# Designing a minibinder against a Paracoccus dehydratase

The target is 4a-hydroxytetrahydrobiopterin dehydratase from Paracoccus, or possibly one domain of it.

Target sequence: MILEPDDIARRLADRDGWSLSPDGKAITRRFDFKGFAKAVEMANLAGWLGNKRGHHPDVAFGWGYCQVSFTTHDAGGLTDADFAAAAHLDALLS

Starting binder: SEEEKEEILLDLMQMAVNFDFIDDKAGKNPKKALRKFKKIKEKVEGILDYLKKSSEDSEDLIFRASHLLHRVDQSIEEAEKKIS

Folding the sequences together gives this model.
């Protein structure tokens, strides 16, 4: 079930590092690294976790960064699953 | 087992990413970085020892663990130079 904007705002306030996409349909976190290889490692971790949990991210990376986004495509917006996925990723990272 | 291998893979991947975050900041506080590197090293060595004793084909995981251990050892050496 798609979350209401107030609920999204409340959940984002509790989850440092994650922000709302411009269209309001995804949550996104950018990770910064020195170089390219480290960004690829982050992208692989995000992808593997997505496969294990059955809730896949959209991942963009390049020199010095990896950006991980969650949305529920079937719902056309944000659901509980997106925030659960963000929480699981954050739990793997210090 | 395959489930166990997946757990080990996830663990190695998250350790590599966490190591990268520490390594990028190591110049600012080498003593703090060194302490964290040594903790990662202990965990990777434990995983590597377990994998080498396993009867299952784990060559990919052994390669990953060995590669991470090598990177961690290099960063330990660099941090120790800055401290001494």
């Amino acid at each position: 079930m798609i979350l209401e904007p107030d609920d999204i705002a409340r959940r984002l306030a509790d989850r440092d590092g994650w922000s709302l996409s411009p269209d309001g349909k995804a949550i996104t976190r950018r990770f910064d690294f020195k170089g390219f290889a480290k960004a690829v490692e982050m992208a692989n971790l995000a992808g593997w976790l997505g496969n294990k949990r059955g809730h896949h991210p959209d991942v963009a990376f390049g020199w010095g960064y990896c950006q991980v986004s969650f949305t529920t495509h079937d719902a056309g917006g944000l659901t509980d699953a997106d925030f659960a996925a963000a929480a699981h990723l954050d739990a793997l990272l210090s | 087992s395959e489930e166990e291998k997946e757990e080990i893979l996830l663990d190695l991947m998250q350790m590599a990413v966490n190591f990268d975050f520490i390594d990028d900041k190591a110049g600012k506080n080498p003593k703090k970085a060194l302490r964290k590197f040594k903790k990662i090293k202990e965990k990777v060595e434990g995983i590597l020892d377990y994998l080498k004793k396993s009867s299952e084909d784990s060559e990919d995981l052994i390669f990953r663990a060995s590669h991470l251990l090598h990177r961690v050892d290099q960063s330990i050496e660099e941090a120790e130079k800055k401290i001494s």

The starting design, an 84-residue helical minibinder, lays its first helix across the target from Trp48, past Leu45 and Leu93, to Phe31 and Phe33. Binder Asp23 and Asp24 form salt bridges with target Lys38, and Arg71, on the binder's third helix, pairs with target Glu41.

All structures and binding effects here are computed, not measured. Each design is compared with the reference, the best design so far.

## The helical face around Trp48

Problem: Binder Met13 packs against target Asn44, Leu45 and Trp48. Does M13H make the binder stick better?

Solution: No, predicted binding is far worse, and no reliable pose emerges. A rigid, polar histidine probably suits this largely greasy patch less well than flexible methionine.

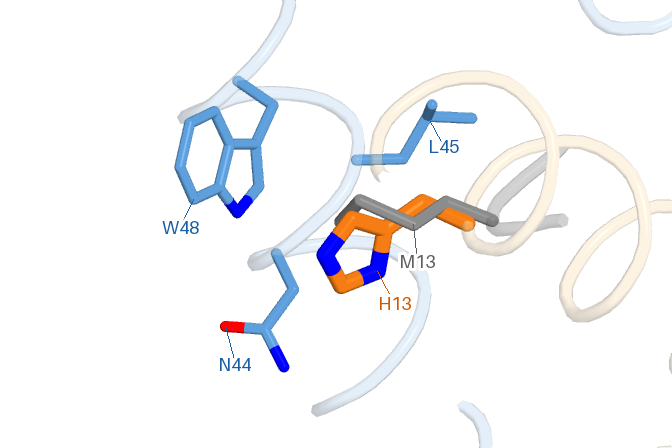
M13H near target Asn44, Leu45 and Trp48, with the old side chain gray, the new one orange and the target's residues blue. The close-ups each come from a single predicted structure, whose polar contacts are dashed; the text counts only contacts that most of the models share.

Problem: Binder Leu9 rests on target Trp48. Does L9S sacrifice binding strength?

Solution: Yes, a great deal of predicted strength is lost, and the binder's placement becomes uncertain. Serine is small, polar and less favorable in helices, so it may weaken the binder's own structure.

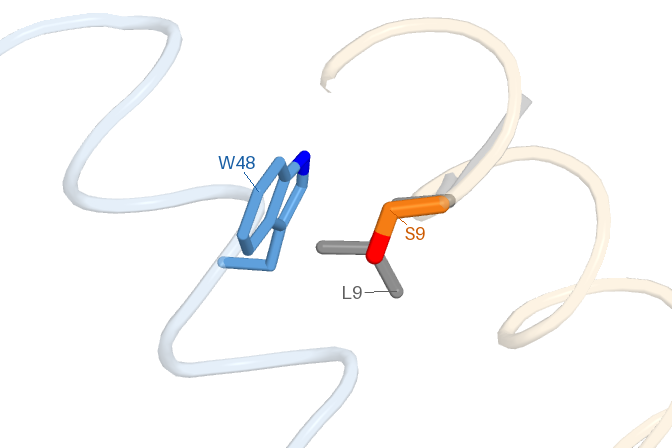
L9S beside target Trp48.

## The target's C-terminus and the Phe33 loop

Problem: Binder Asn18 hydrogen-bonds to the backbone of target Leu92 and Ser94 and touches Leu93. What is the expected outcome of N18I?

Solution: Binding is likely impaired relative to the reference, with no dependable pose. Isoleucine's side chain cannot form hydrogen bonds, which may matter beside exposed target backbone.

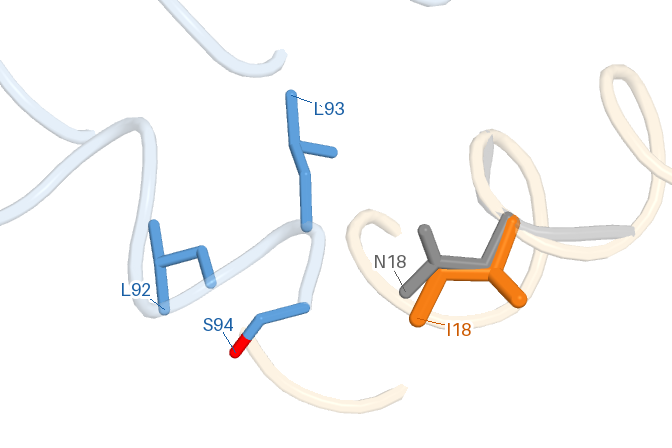
N18I with target Leu92, Leu93 and Ser94.

Problem: Binder Phe21 nestles against target Phe31, Phe33 and Leu93. Does F21G improve the binder's hold?

Solution: No, computed binding is much worse, and no convincing complex forms. Glycine removes the ring from a hydrophobic cluster and tends to loosen helices, and either could explain the loss.

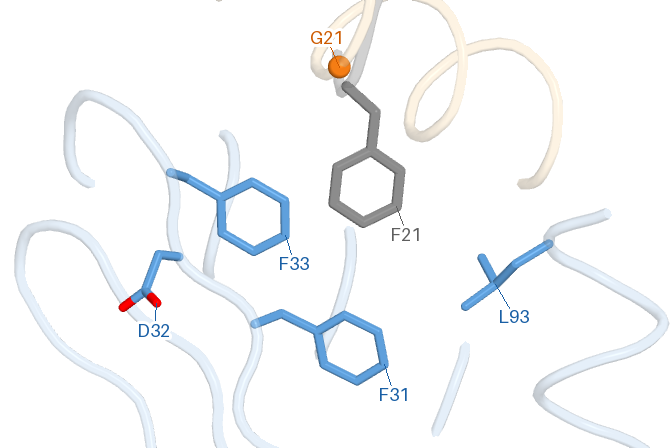
F21G with target Phe31, Phe33 and Leu93.

Problem: Binder Asp20 packs against target Phe33 and Lys38, close to the like charge of Glu41. Does D20A cost binding strength?

Solution: No, predicted strength improves greatly, and this design becomes the reference. Ala20 keeps the same packing, and relief of the repulsion from Glu41 is the likely benefit.

Other contacts shift too. Binder Gln14 trades target Leu45 for a hydrogen bond to the Leu92 backbone, Ala16 meets Glu41, and Asp24 reaches Phe33. Binder Leu9 loses its packing on Trp48, and Val17 leaves Phe33.

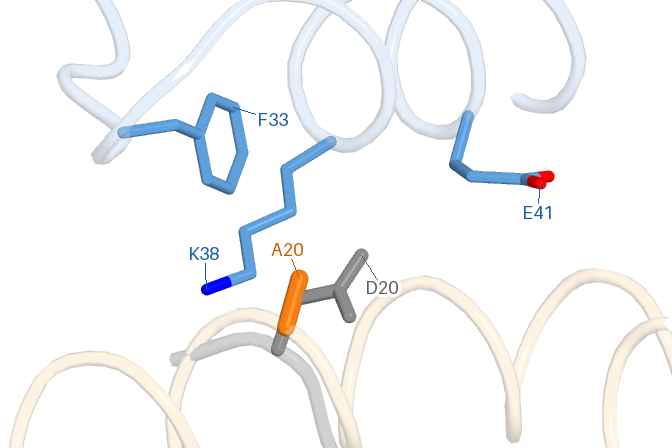
D20A among target Phe33, Lys38 and Glu41.

## Along the binder's first helix

Problem: In the reference, now carrying D20A, binder Ala16 lies against target Glu41. How is A16V expected to compare?

Solution: Binding is likely to be severely impaired. Val16 still touches Glu41, but binder Gln14 loses its hydrogen bond to Leu92 and returns to Leu45, while Leu9 and Leu10 pick up target Trp48 and Lys52, respectively. The branched side chain may nudge the helix out of its preferred seat.

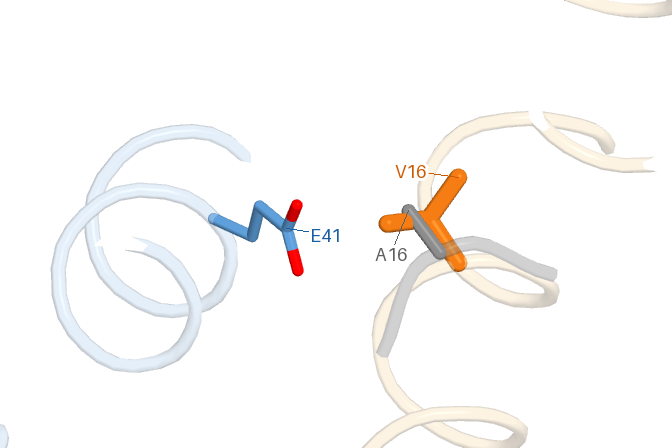
A16V against target Glu41.

Problem: Binder Asp23 packs on target Lys38 and forms a salt bridge with it. Does D23E tighten binding?

Solution: No, predicted binding is far weaker, with no trustworthy pose. Glutamate keeps the charge but extends it by a carbon, so the pairing may depend on aspartate's shorter reach.

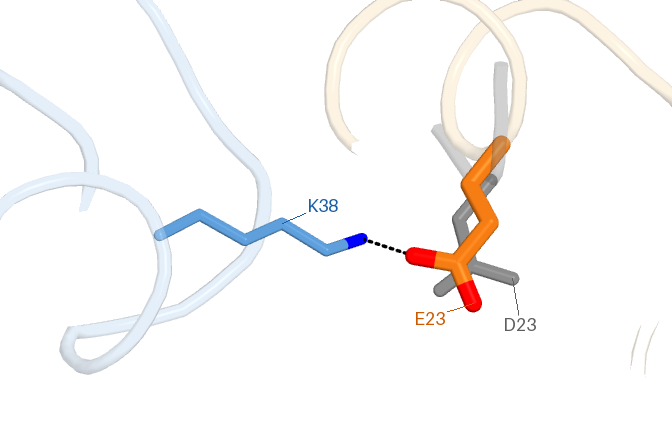
D23E beside target Lys38.

Problem: With D20A in place, binder Met13 still contacts target Asn44, Leu45 and Trp48. Does M13H give up strength in this setting?

Solution: Yes, the computed loss is large. His13 touches the same residues and adds a hydrogen bond to Trp48, which binder Leu9 also packs against again. These gains apparently cannot repay the cost of burying a polar ring in place of methionine.

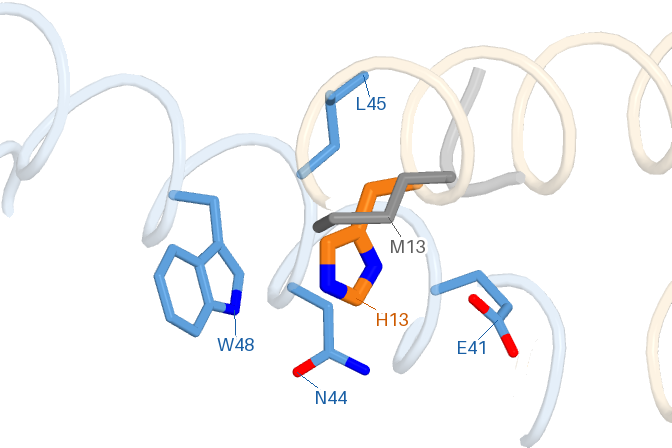
M13H with target Glu41, Asn44, Leu45 and Trp48.

Problem: Binder Val17 sits among target Glu41, Met42, Leu45 and Leu93. What should be expected from V17P?

Solution: Binding is likely far below the reference, and the pose is unresolved. Proline lacks the backbone NH that a helix needs and probably distorts the center of the binding surface.

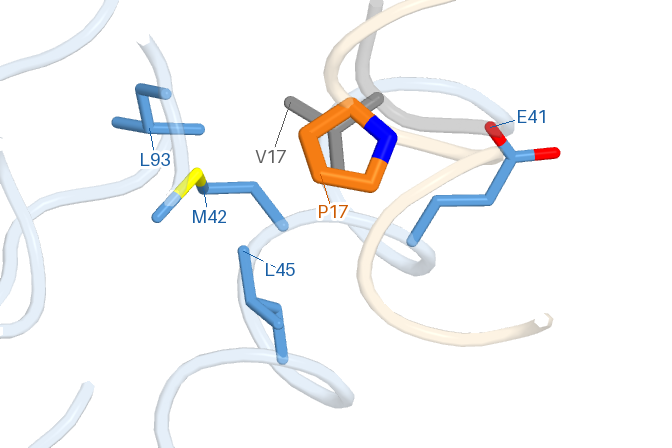
V17P among target Glu41, Met42, Leu45 and Leu93.

Problem: In the current reference, binder Asn18 has no lasting contact with the target. Does N18W help the binder stick?

Solution: Yes, predicted binding improves, and this design becomes the reference. Trp18 hydrogen-bonds to the backbone of target Leu93, and binder Leu10 gains contact with Leu92. Tryptophan offers a long reach and a ring NH donor, which may explain its advantage over asparagine here. Isoleucine, tried before D20A, has neither.

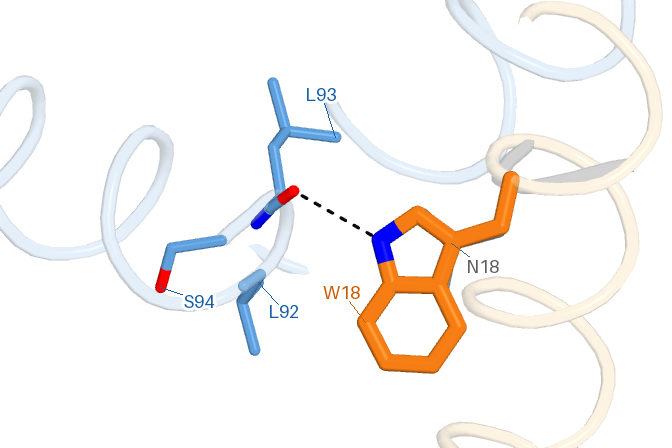
N18W with target Leu92, Leu93 and Ser94.

Problem: The reference now carries D20A and N18W, and its Glu6 both packs on and hydrogen-bonds to target Trp48. Does E6K sacrifice strength?

Solution: Yes, predicted strength falls sharply, and no credible pose is found. Glutamate can accept a hydrogen bond from the tryptophan NH, whereas charged lysine cannot, so this end of the helix may lose its anchor.

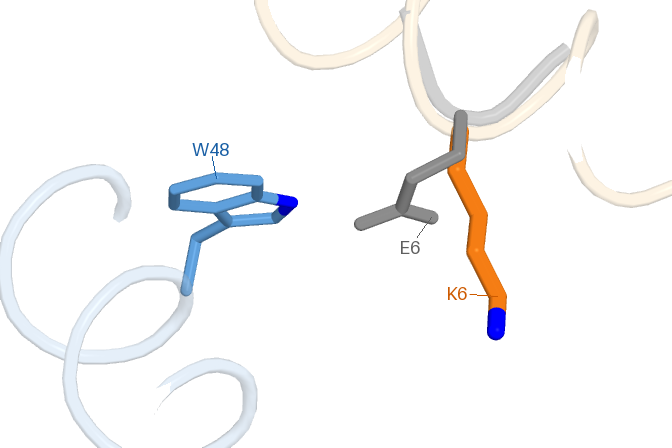
E6K, overlaid on the reference pose, beside target Trp48.

Problem: Binder Val17 now packs against target Glu41, Met42 and Leu45. What is the expected effect of V17R?

Solution: Binding is likely much poorer than in the reference, with no settled placement. Although arginine could in principle pair with Glu41, it is probably too long and too polar for this snug, largely hydrophobic spot.

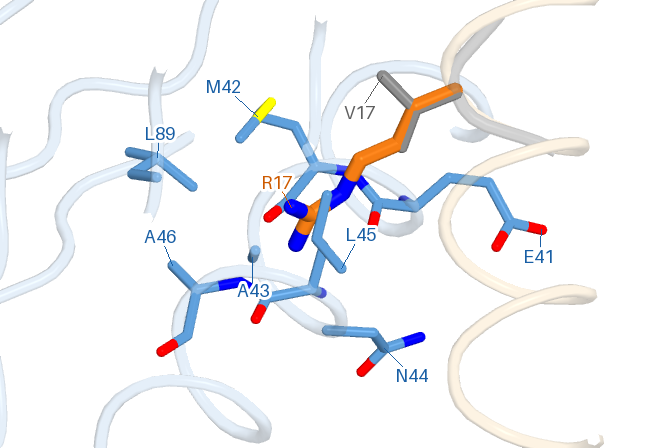
V17R, overlaid on the reference pose, among target residues including Glu41, Met42, Leu45 and Leu89.

Problem: Binder Asp23 still lies against target Lys38 in a salt bridge. Does D23L make binding better?

Solution: No, modelled binding is far worse, and the complex is poorly defined. Leucine cannot form the salt bridge. Together with D23E, this suggests that the position needs both negative charge and short length.

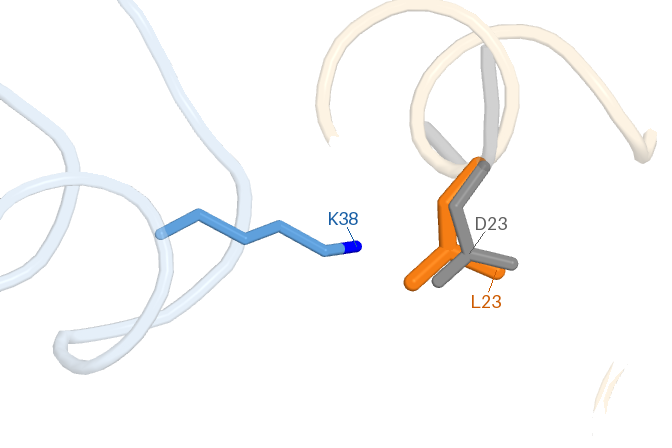
D23L, overlaid on the reference pose, beside target Lys38.

## The interface margins and the scaffold

Problem: Binder Glu7, on the first helix, makes no steady contact with the target. Does E7D cost any strength?

Solution: Yes, the predicted cost is large. Asp7 also stays clear of the target, so contacts do not explain the result. Aspartate's lower tendency to form helices is one possible cause.

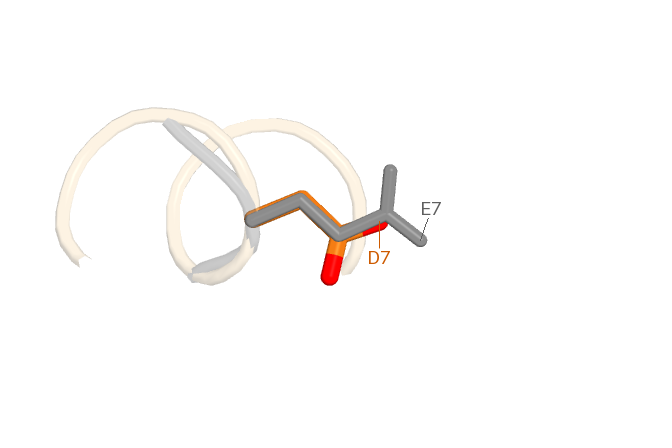
E7D, with no target residue close enough to be drawn.

Problem: Binder Glu77, on the third helix, has no persistent target contact. How is E77A expected to fare?

Solution: Binding is likely impaired relative to the reference. Ala77 makes no steady target contact either, leaving the decline unexplained by the interface. The binder's internal charge balance might be involved.

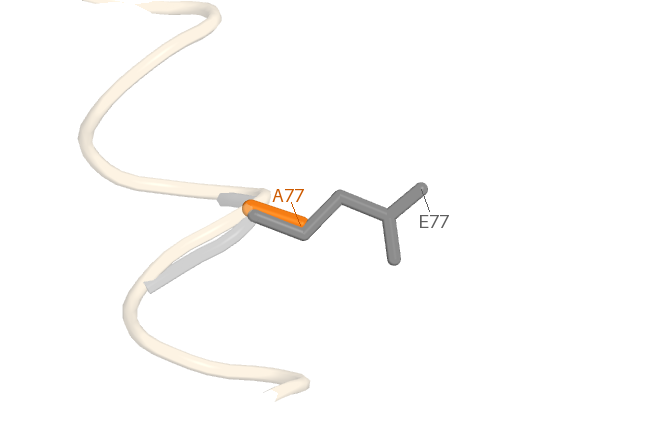
E77A, with no target residue near enough to show.

Problem: In this reference, binder Leu9 only grazes target Trp48. Does L9S improve binding here?

Solution: No, predicted binding is far worse. Ser9 has no steady target contact, and binder Met13 loses its packing on Asn44. Since the edit is costly even when Leu9 contributes little directly, leucine probably helps support the helix and position its neighbors.

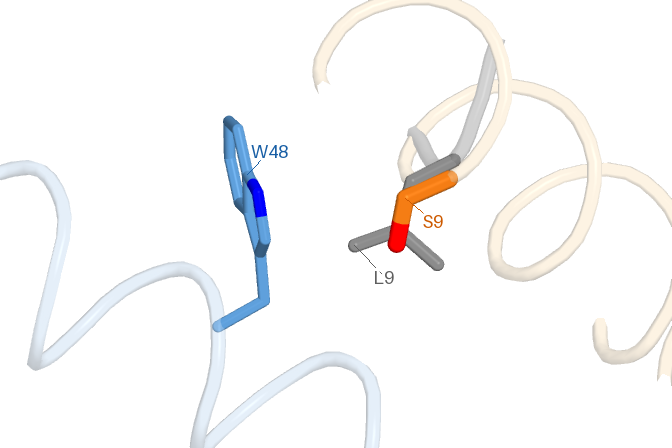
L9S near target Trp48.

## What the target wants

The best design overall carries D20A and N18W. Its predicted binding is far better than that of the start, and its interface is modelled with confidence.

Final binder: SEEEKEEILLDLMQMAVWFAFIDDKAGKNPKKALRKFKKIKEKVEGILDYLKKSSEDSEDLIFRASHLLHRVDQSIEEAEKKIS

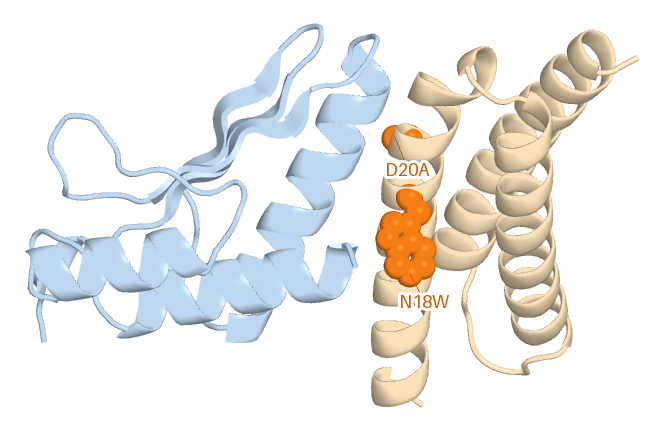
The whole final complex, with the target pale blue, the binder pale orange and the side chains that differ from the start as orange spheres.

The predictions favor an intact helix with a hydrophobic stripe: flexible Met13 against target Leu45 and Trp48, compact Val17 against Met42 and Leu45, and aromatic Phe21 against Phe31 and Phe33. Near target Glu41, they favor small, uncharged alanines at binder positions 16 and 20.

Around that stripe, they favor well-placed polar groups: binder Glu6 at target Trp48, Trp18 at the Leu93 backbone, and short, acidic Asp23 at Lys38. Binder Leu10, Gln14, Asp24 and Arg71 also contribute modelled contacts, though none is tested by an edit.

The changes to avoid, by these predictions, are polar or helix-breaking residues in the stripe, branching at position 16, isoleucine at 18, negative charge at 20, positive charge at 6, and a longer or uncharged side chain at 23. The predictions also favor keeping binder Leu9, Glu7 and Glu77, even though they touch the target little or not at all.